# A helical minibinder against a Bradyrhizobium response regulator

The target is a response regulator from Bradyrhizobium, possibly a single domain of it: MNKLQLKVLIVEDEFFIALDAEEQVKSLGHTVVGTAVSAEQAIQLAGQERPDVVLMDIRLAGPTDGITAALEIRSRYGVEAIFVTANTDPSTLARAQSIDPVGVLQKPLTKDRLATQLARFAKKQ

The starting design is a minibinder of 87 residues: SEKEELKEKKKLAKFKKGQIKEADKFLKELEKKNEELEKYLEGLEIDDEESKEEYKEFKREEQNMKNKKELLQNMKKQYKELIKELQ

A model of the two together, with the target as the first chain:
């Protein structure tokens, strides 16, 4: 099923980056169902809001990272993640890719790259 | 070690408190802009289609600022909870 409008959960622990991500998602015609700063909050909101996809920063506030959170969200709710990262460390990128996410985006987010990734995800649904 | 973990927890809590202060500064700016917009709207004479459209545009802008405020306040609440757990 092709979805023209997605419900997106944003998981980002920096305020201004989260504001920018929300604006970009909304400008592309999608809905932001929530914003979480930690893995625990991301898992809780994914269950409550049942997003179509999670825009997940790998580094989060608290002890659990975004890769672990994405695995738990998939396991519990069947919801997939697009990772967003400023991290260029090859081992971290390999870990993220190893769980076969929707995709991995490098920061800073650009509207074109975000649009491409969300459109690809929507087409596969 | 427990000592190293406690040291890292205190460092993270201090960093997050700084993030809250930056969010508070931005929230104050949003409130000031909202007050300025409200004053402008109170003085706006709505007497033709052009001024009606201007009013609608500014009401949408007002809603957008409310949405940004809500997002920042929600994230700030989550940070305060995390800081309590770190201390």
């Amino acid at each position: 099923m092709n979805k023209l409008q997605l419900k997106v959960l944003i998981v980002e622990d920096e305020f201004f980056i989260a504001l920018d991500a929300e604006e970009q998602v909304k400008s592309l015609g999608h809905t932001v169902v929530g914003t979480a700063v930690s893995a625990e909050q991301a898992i809780q909101l994914a269950g409550q809001e049942r997003p179509d996809v999670v825009l997940m920063d790998i580094r989060l506030a608290g002890p659990t990272d975004g890769i672990t959170a994405a695995l738990e969200i998939r396991s519990r709710y069947g919801v997939e993640a697009i990772f967003v990262t400023a991290n260029t460390d090859p081992s971290t990128l390999a870990r993220a890719q190893s769980i076969d996410p929707v995709g991995v985006l490098q920061k800073p987010l650009t509207k074109d790259r975000l649009a491409t990734q969300l459109a690809r995800f929507a087409k596969k649904q | 070690s427990e000592k190293e973990e406690l040291k890292e927890k205190k460092k993270l809590a201090k960093f997050k408190k700084g993030q809250i202060k930056e969010a508070d500064k931005f929230l104050k700016e949003l409130e000031k802009k909202n007050e300025e917009l409200e004053k402008y709207l109170e003085g706006l004479e709505i007497d033709d289609e052009e001024s009606k459209e201007e009013y609608k545009e500014f009401k949408r802008e007002e809603q957008n600022m409310k949405n940004k405020k809500e997002l920042l306040q929600n994230m700030k609440k989550q940070y305060k909870e995390l800081i309590k757990e770190l201390q």

The site centers on a target helix that exposes Phe15, Phe16, Ala18 and Leu19, followed by the acidic Glu22 and Glu23. Target loops border it, carrying Asp13 and Glu14, Thr35 to Ser38, and Ala61 and Gly62. The binder meets this surface with two helices, initially using positions 16 to 26 of the first and 68 to 85 of the second.

All structures and effects on binding here are computed, not measured, and may be mistaken. Each variant makes one substitution in the best design so far and is compared with it.

## The flanks of the site

The first variant has tryptophan in place of Leu82, a residue of the binder's second helix that rests against target Ser38. The substitution is predicted to be harmful. The variant cannot be placed reliably on the target, so its contacts are unknown. A large indole ring may simply not fit beside this loop.

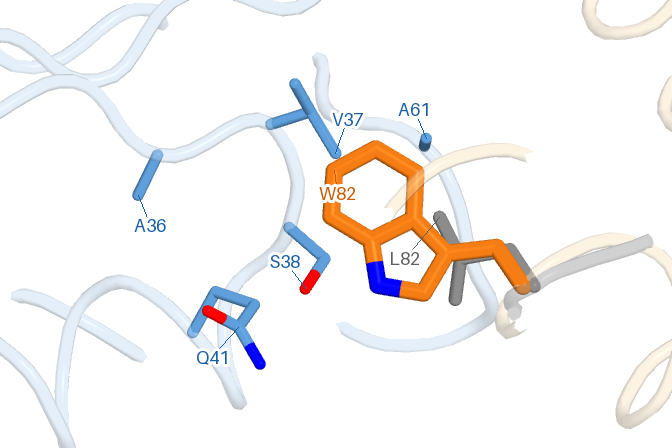
Tryptophan (orange) in place of Leu82 (gray), overlaid on the earlier design's pose, with target residues including Val37, Ser38 and Gln41 in blue. Here and below, any dashes link polar atoms that lie close in one sampled model; some don't hold up in repeat predictions, and the text doesn't count them.

On the binder's first helix, phenylalanine goes in place of Glu22, which only grazes target Phe16. This is predicted to be harmless but no improvement, and it is not kept. The new ring does lie against target Phe16, but an aromatic contact at this edge apparently adds little.

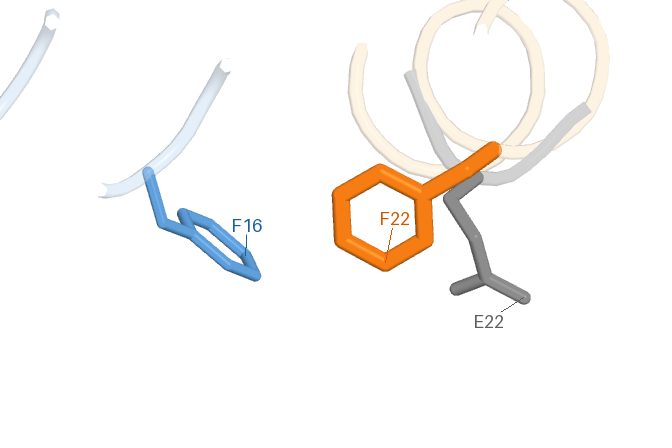
Phenylalanine in place of binder Glu22, beside target Phe16.

## Across the target's hydrophobic helix

Binder Met75 reaches from the second helix to target Asp13, Phe15, Ala18, Thr35 and Val37. Glycine in place of Met75 is disfavored by the calculation, and no dependable bound arrangement emerges. Removing the side chain probably empties the space between the target's helix and loop, and glycine may also loosen the binder's helix.

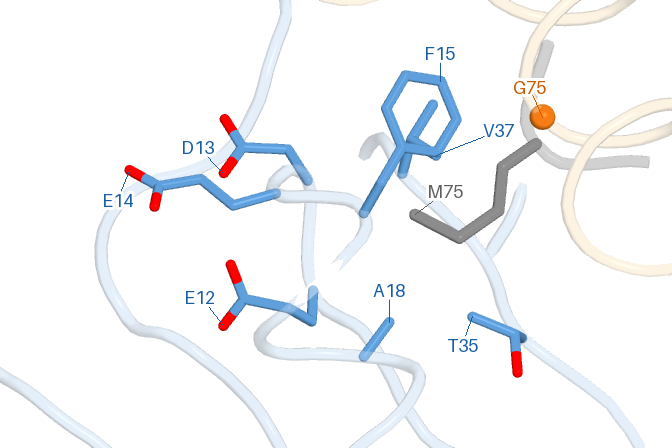
Glycine in place of Met75, overlaid on the earlier design's pose, with target Asp13, Phe15, Ala18, Thr35 and Val37.

The next variant carries valine in place of Phe26, whose ring extends from the binder's first helix to target Phe16 and Leu19. It is predicted to be tolerated, with no real change, and phenylalanine stays. Valine still meets target Phe16 but falls short of Leu19, which suggests that this longer reach is dispensable.

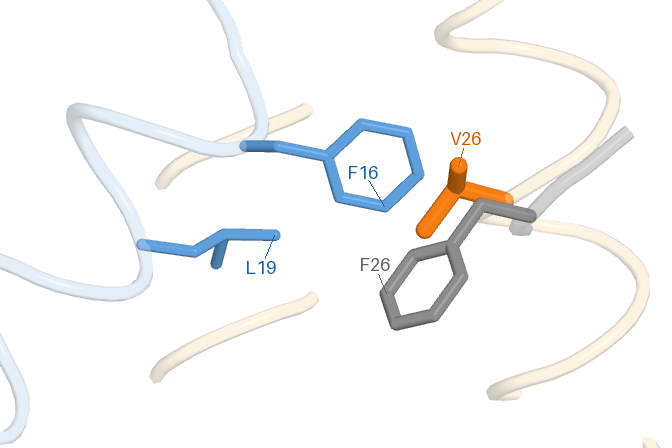
Valine in place of binder Phe26, with target Phe16 and Leu19.

Alanine in place of Phe26 cuts the same contact with target Phe16 and Leu19 back to a methyl group. The substitution is predicted to be neutral and is not carried forward. Alanine hardly reaches target Phe16, while binder Gln78 picks up target Ala36. Together, the two smaller residues imply that the ring contributes little in this design.

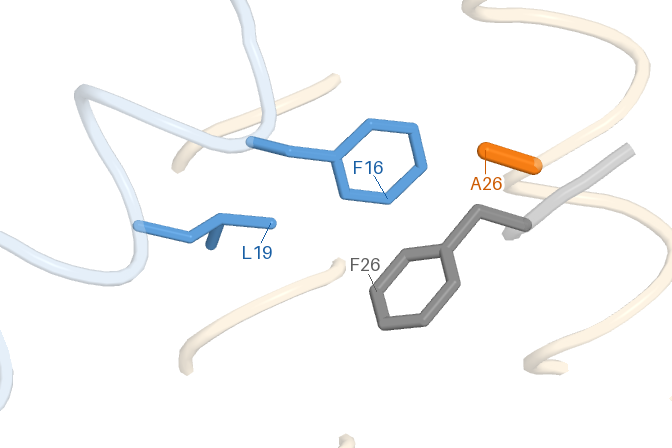
Alanine in place of binder Phe26, with target Phe16 and Leu19.

On the second helix, lysine goes in place of Leu71, which lies against target Ala18, Leu19 and Glu22. The change is predicted to be damaging, and the position of the binder becomes uncertain. Although target Glu22 offers an opposite charge, the cost of bringing a charged group onto a largely nonpolar patch probably outweighs any attraction.

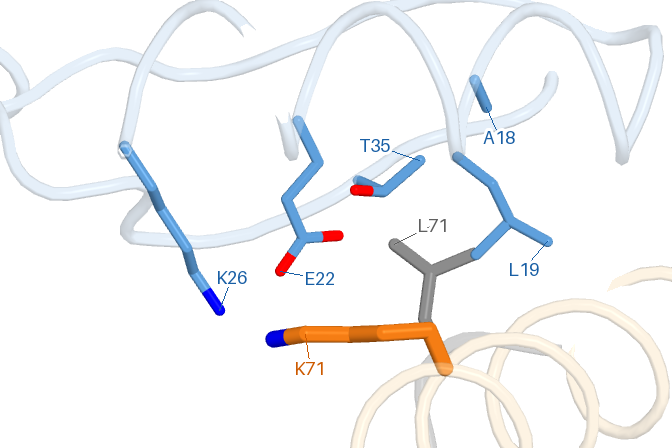
Lysine in place of Leu71, with target Ala18, Leu19, Glu22, Lys26 and Thr35.

The adjacent binder residue, Leu72, touches target Phe15 and Leu19. Glycine in place of Leu72 is predicted to be helpful, and this variant becomes the best design so far. Glycine only brushes target Phe15, but the surroundings adjust. Binder Gln19 gains a hydrogen bond to the backbone of target Phe15, binder Leu71 reaches target Thr35, and binder Tyr79 loses touch with target Phe15. Since glycine usually destabilizes a helix, the benefit plausibly comes from relieving crowding and letting the binder settle differently.

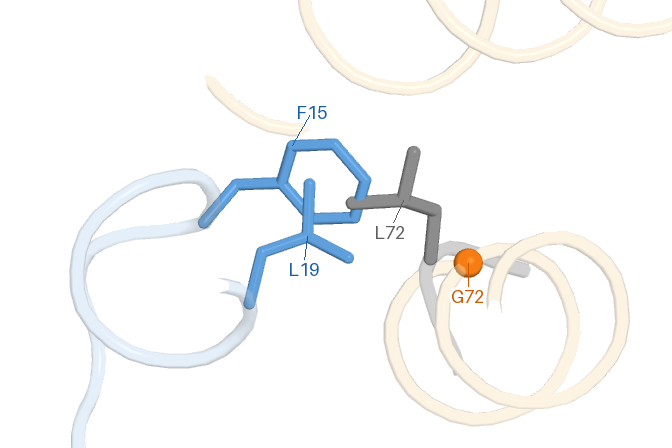
Glycine in place of Leu72, with target Phe15 and Leu19.

With Gly72 retained, the next variant has valine in place of Leu71, which now contacts target Leu19, Glu22 and Thr35. The calculation disfavors it. Valine keeps target Leu19 and Glu22 but misses Thr35. Binder Tyr79 regains target Phe15, yet target Val37 loses both its contact with binder Met75 and its backbone hydrogen bond with binder Gln78. Taken with the lysine result, this suggests that position 71 needs both nonpolar character and the reach of leucine.

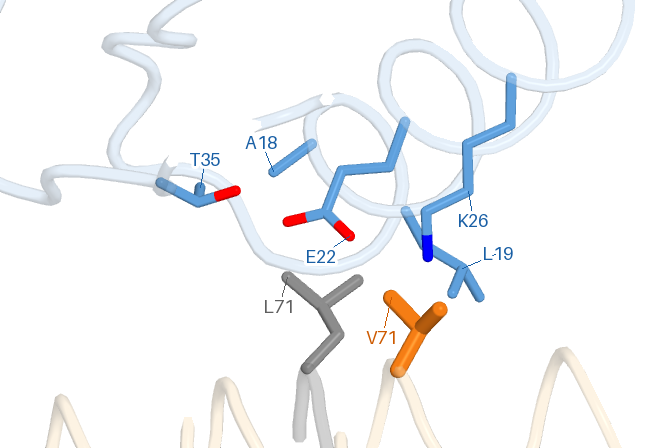
Valine in place of Leu71, with target Ala18, Leu19, Glu22, Lys26 and Thr35.

On the first helix, isoleucine goes in place of Ala23, whose methyl group sits against target Phe15. This is predicted to be strongly advantageous, and Ile23 joins Gly72 in the best design so far. Isoleucine meets the same target ring, which binder Leu71 now touches too. Binder Gln78 adds target Ala36, while binder Gln19 gives up its hydrogen bond to target Phe15. The likely gain is fuller burial of an exposed aromatic ring between the two binder helices.

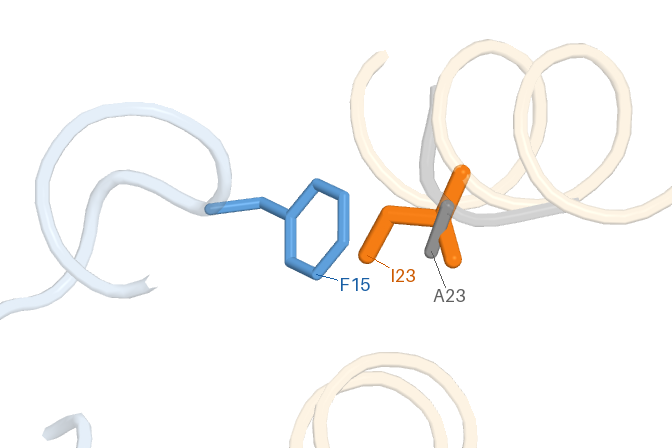
Isoleucine in place of Ala23, against target Phe15.

## The target's loops and the neighboring Phe15

Binder Lys16, on the first helix, forms a salt bridge with target Asp13 and a hydrogen bond to its backbone. Tyrosine in place of Lys16 is strongly favored by the calculation and is carried forward in the best design so far.

Both links to target Asp13 disappear, and the tyrosine only skims target Ala61 and Gly62. Nearby, however, the binder's own Phe15 settles against target Asp13 and Glu14, and binder Leu12 reaches target Gly62. On the second helix, Asn74 loses its hydrogen bond to the backbone of target Thr35, and Gln78 leaves target Ala36. Tyrosine's own contacts do not explain so large an effect. It may be that an exposed salt bridge, in competition with water, is worth less than the closer fit of the neighboring residues.

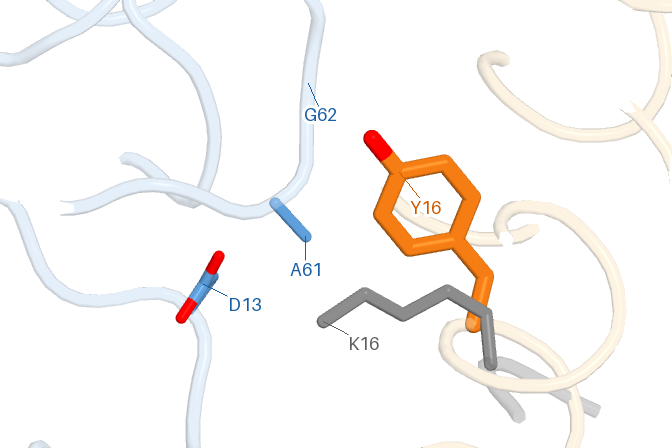
Tyrosine in place of Lys16, with target Asp13, Ala61 and Gly62.

Aspartate in place of Glu81 shortens a side chain on the second helix that has no lasting contact with the target. The substitution is predicted to be harmless, without benefit, and is not kept. Aspartate also stays clear of the target, so preserving the charge at this position probably leaves the interface undisturbed.

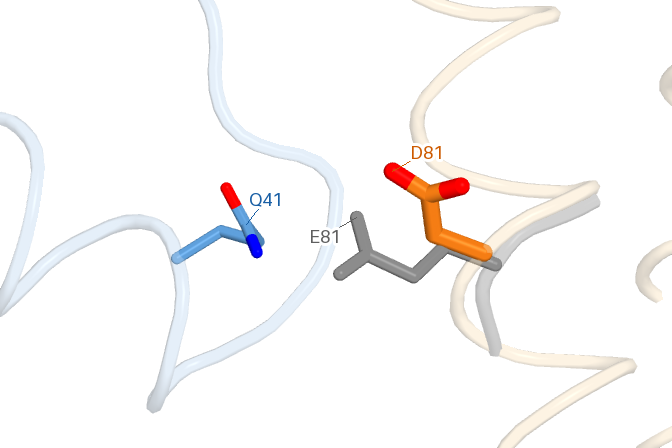
Aspartate in place of Glu81, with target Gln41.

Another variant puts tryptophan in place of Ile23, the binder residue resting on target Phe15. It is predicted to be harmful. Tryptophan still touches that ring, binder Glu22 joins it, and binder Gln78 regains target Ala36. However, binder Gln19 parts from target Glu14, binder Phe26 from target Phe16, and binder Leu71 from target Phe15. Position 23 seems to have a preferred size: alanine underfills the space, isoleucine fits, and tryptophan displaces its neighbors.

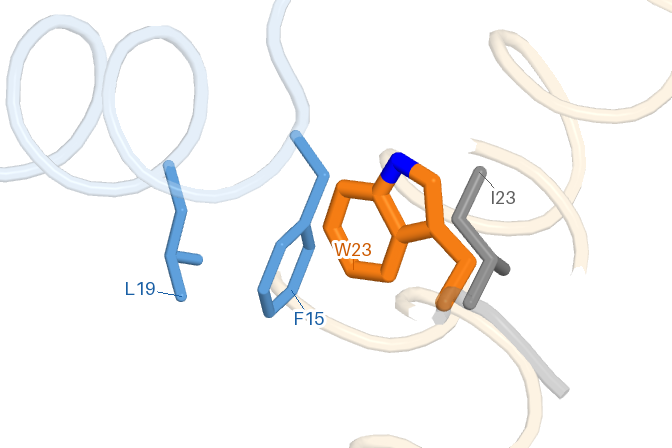
Tryptophan in place of Ile23, with target Phe15 and Leu19.

The binder's Phe15 spans target Asp13, Glu14 and Ala61 from the first helix. With leucine in place of Phe15, the variant is disfavored by the calculation. Leucine makes no persistent contact, binder Gln19 loses target Glu14, and binder Met75 loses target Thr35. Hydrophobicity alone appears insufficient here, perhaps because a long, flat ring can lie across the loops where a branched chain cannot.

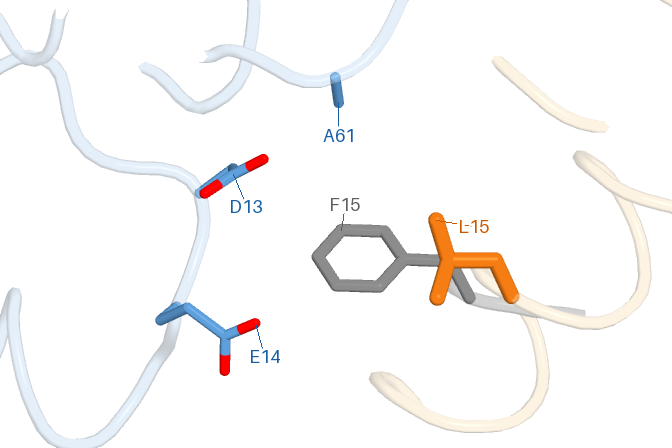
Leucine in place of binder Phe15, with target Asp13, Glu14 and Ala61.

Alanine in place of binder Phe15 leaves just a methyl group where the ring meets target Asp13, Glu14 and Ala61. This is predicted to be damaging. Alanine does not engage the target, binder Leu12 comes away from target Ala61 and Gly62, and binder Gln19 again loses target Glu14. Binder Tyr16 now contacts target Ala61 and hydrogen-bonds to the backbone of Gly62, apparently without making up the loss. Both substitutions point to the ring as a support for this part of the first helix.

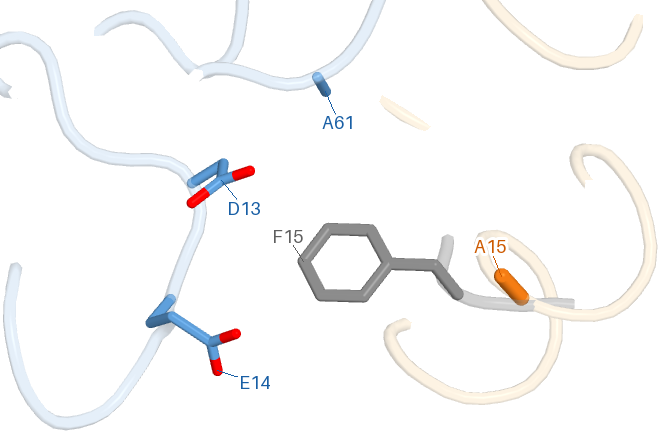
Alanine in place of binder Phe15, with target Asp13, Glu14 and Ala61.

On the second helix, glutamine goes in place of Met75, which at this stage lies among target Phe15, Ala18, Thr35 and Val37. The substitution is predicted to be harmful. Glutamine retains only target Val37, and binder Gln19 loses target Glu14. Glutamine is about as long as methionine, but its amide prefers water or hydrogen-bond partners. Along with the glycine result, this suggests that the space needs to be filled by something nonpolar.

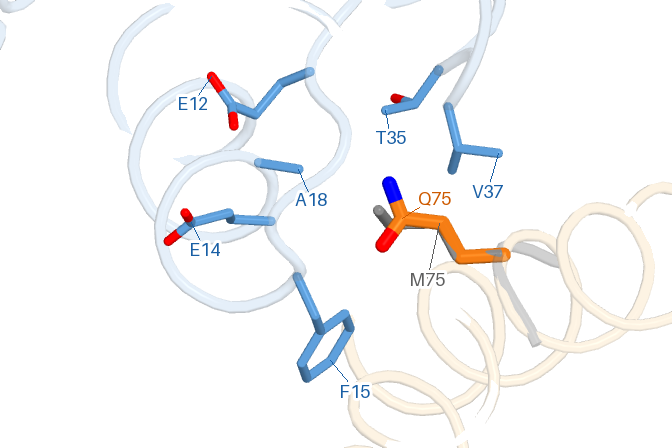
Glutamine in place of Met75, with target residues including Phe15, Ala18, Thr35 and Val37.

Binder Leu12 leans from the first helix onto target Ala61 and Gly62. Isoleucine in place of Leu12 is predicted to be tolerated, with no clear difference, so leucine stays. Isoleucine touches the same target residues, and this loop seems indifferent to where the side chain branches.

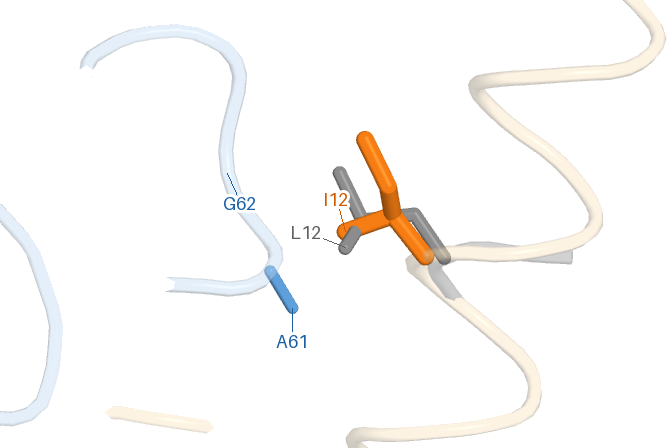
Isoleucine in place of Leu12, with target Ala61 and Gly62.

## The whole interface

The best design overall has glycine in place of Leu72, isoleucine in place of Ala23 and tyrosine in place of Lys16. The calculation favors it over the start by a wide margin and models its interface with confidence.

Its sequence is: SEKEELKEKKKLAKFYKGQIKEIDKFLKELEKKNEELEKYLEGLEIDDEESKEEYKEFKREEQNMKNKKELGQNMKKQYKELIKELQ

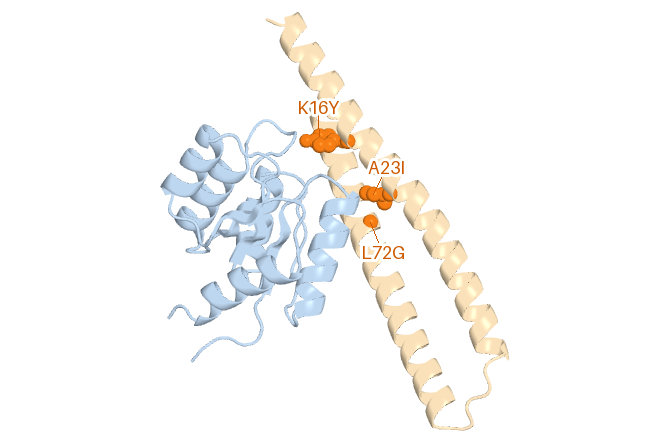
The final complex, with the target in pale blue, the binder in pale orange and the side chains that differ from the start as orange spheres.

The predictions favor a binder that surrounds target Phe15 with nonpolar side chains of well-matched size: isoleucine at position 23, leucine at 71 and methionine at 75. Beside them, position 72 does better with glycine than with leucine. Toward the target loops holding Asp13 and Ala61, the predictions favor phenylalanine over leucine or alanine at binder position 15, and tyrosine over lysine at 16, even at the cost of a salt bridge.

Polar contacts border this core in the model. Binder Lys68 pairs with target Glu23, binder Gln78 hydrogen-bonds to the backbone of target Thr35 and Val37, and binder Tyr79 and Gln19 bond to the backbone of target Asp13 and Phe15, respectively. No variant tests these side chains directly. Binder positions 12, 22, 26 and 81 accept the substitutions tried with little predicted effect.

The predictions argue against tryptophan at binder positions 23 and 82, a charged or shorter residue at 71, a polar or absent side chain at 75, and loss of the ring at 15. Overall, they favor a close nonpolar fit that lets both helices sit against the target together.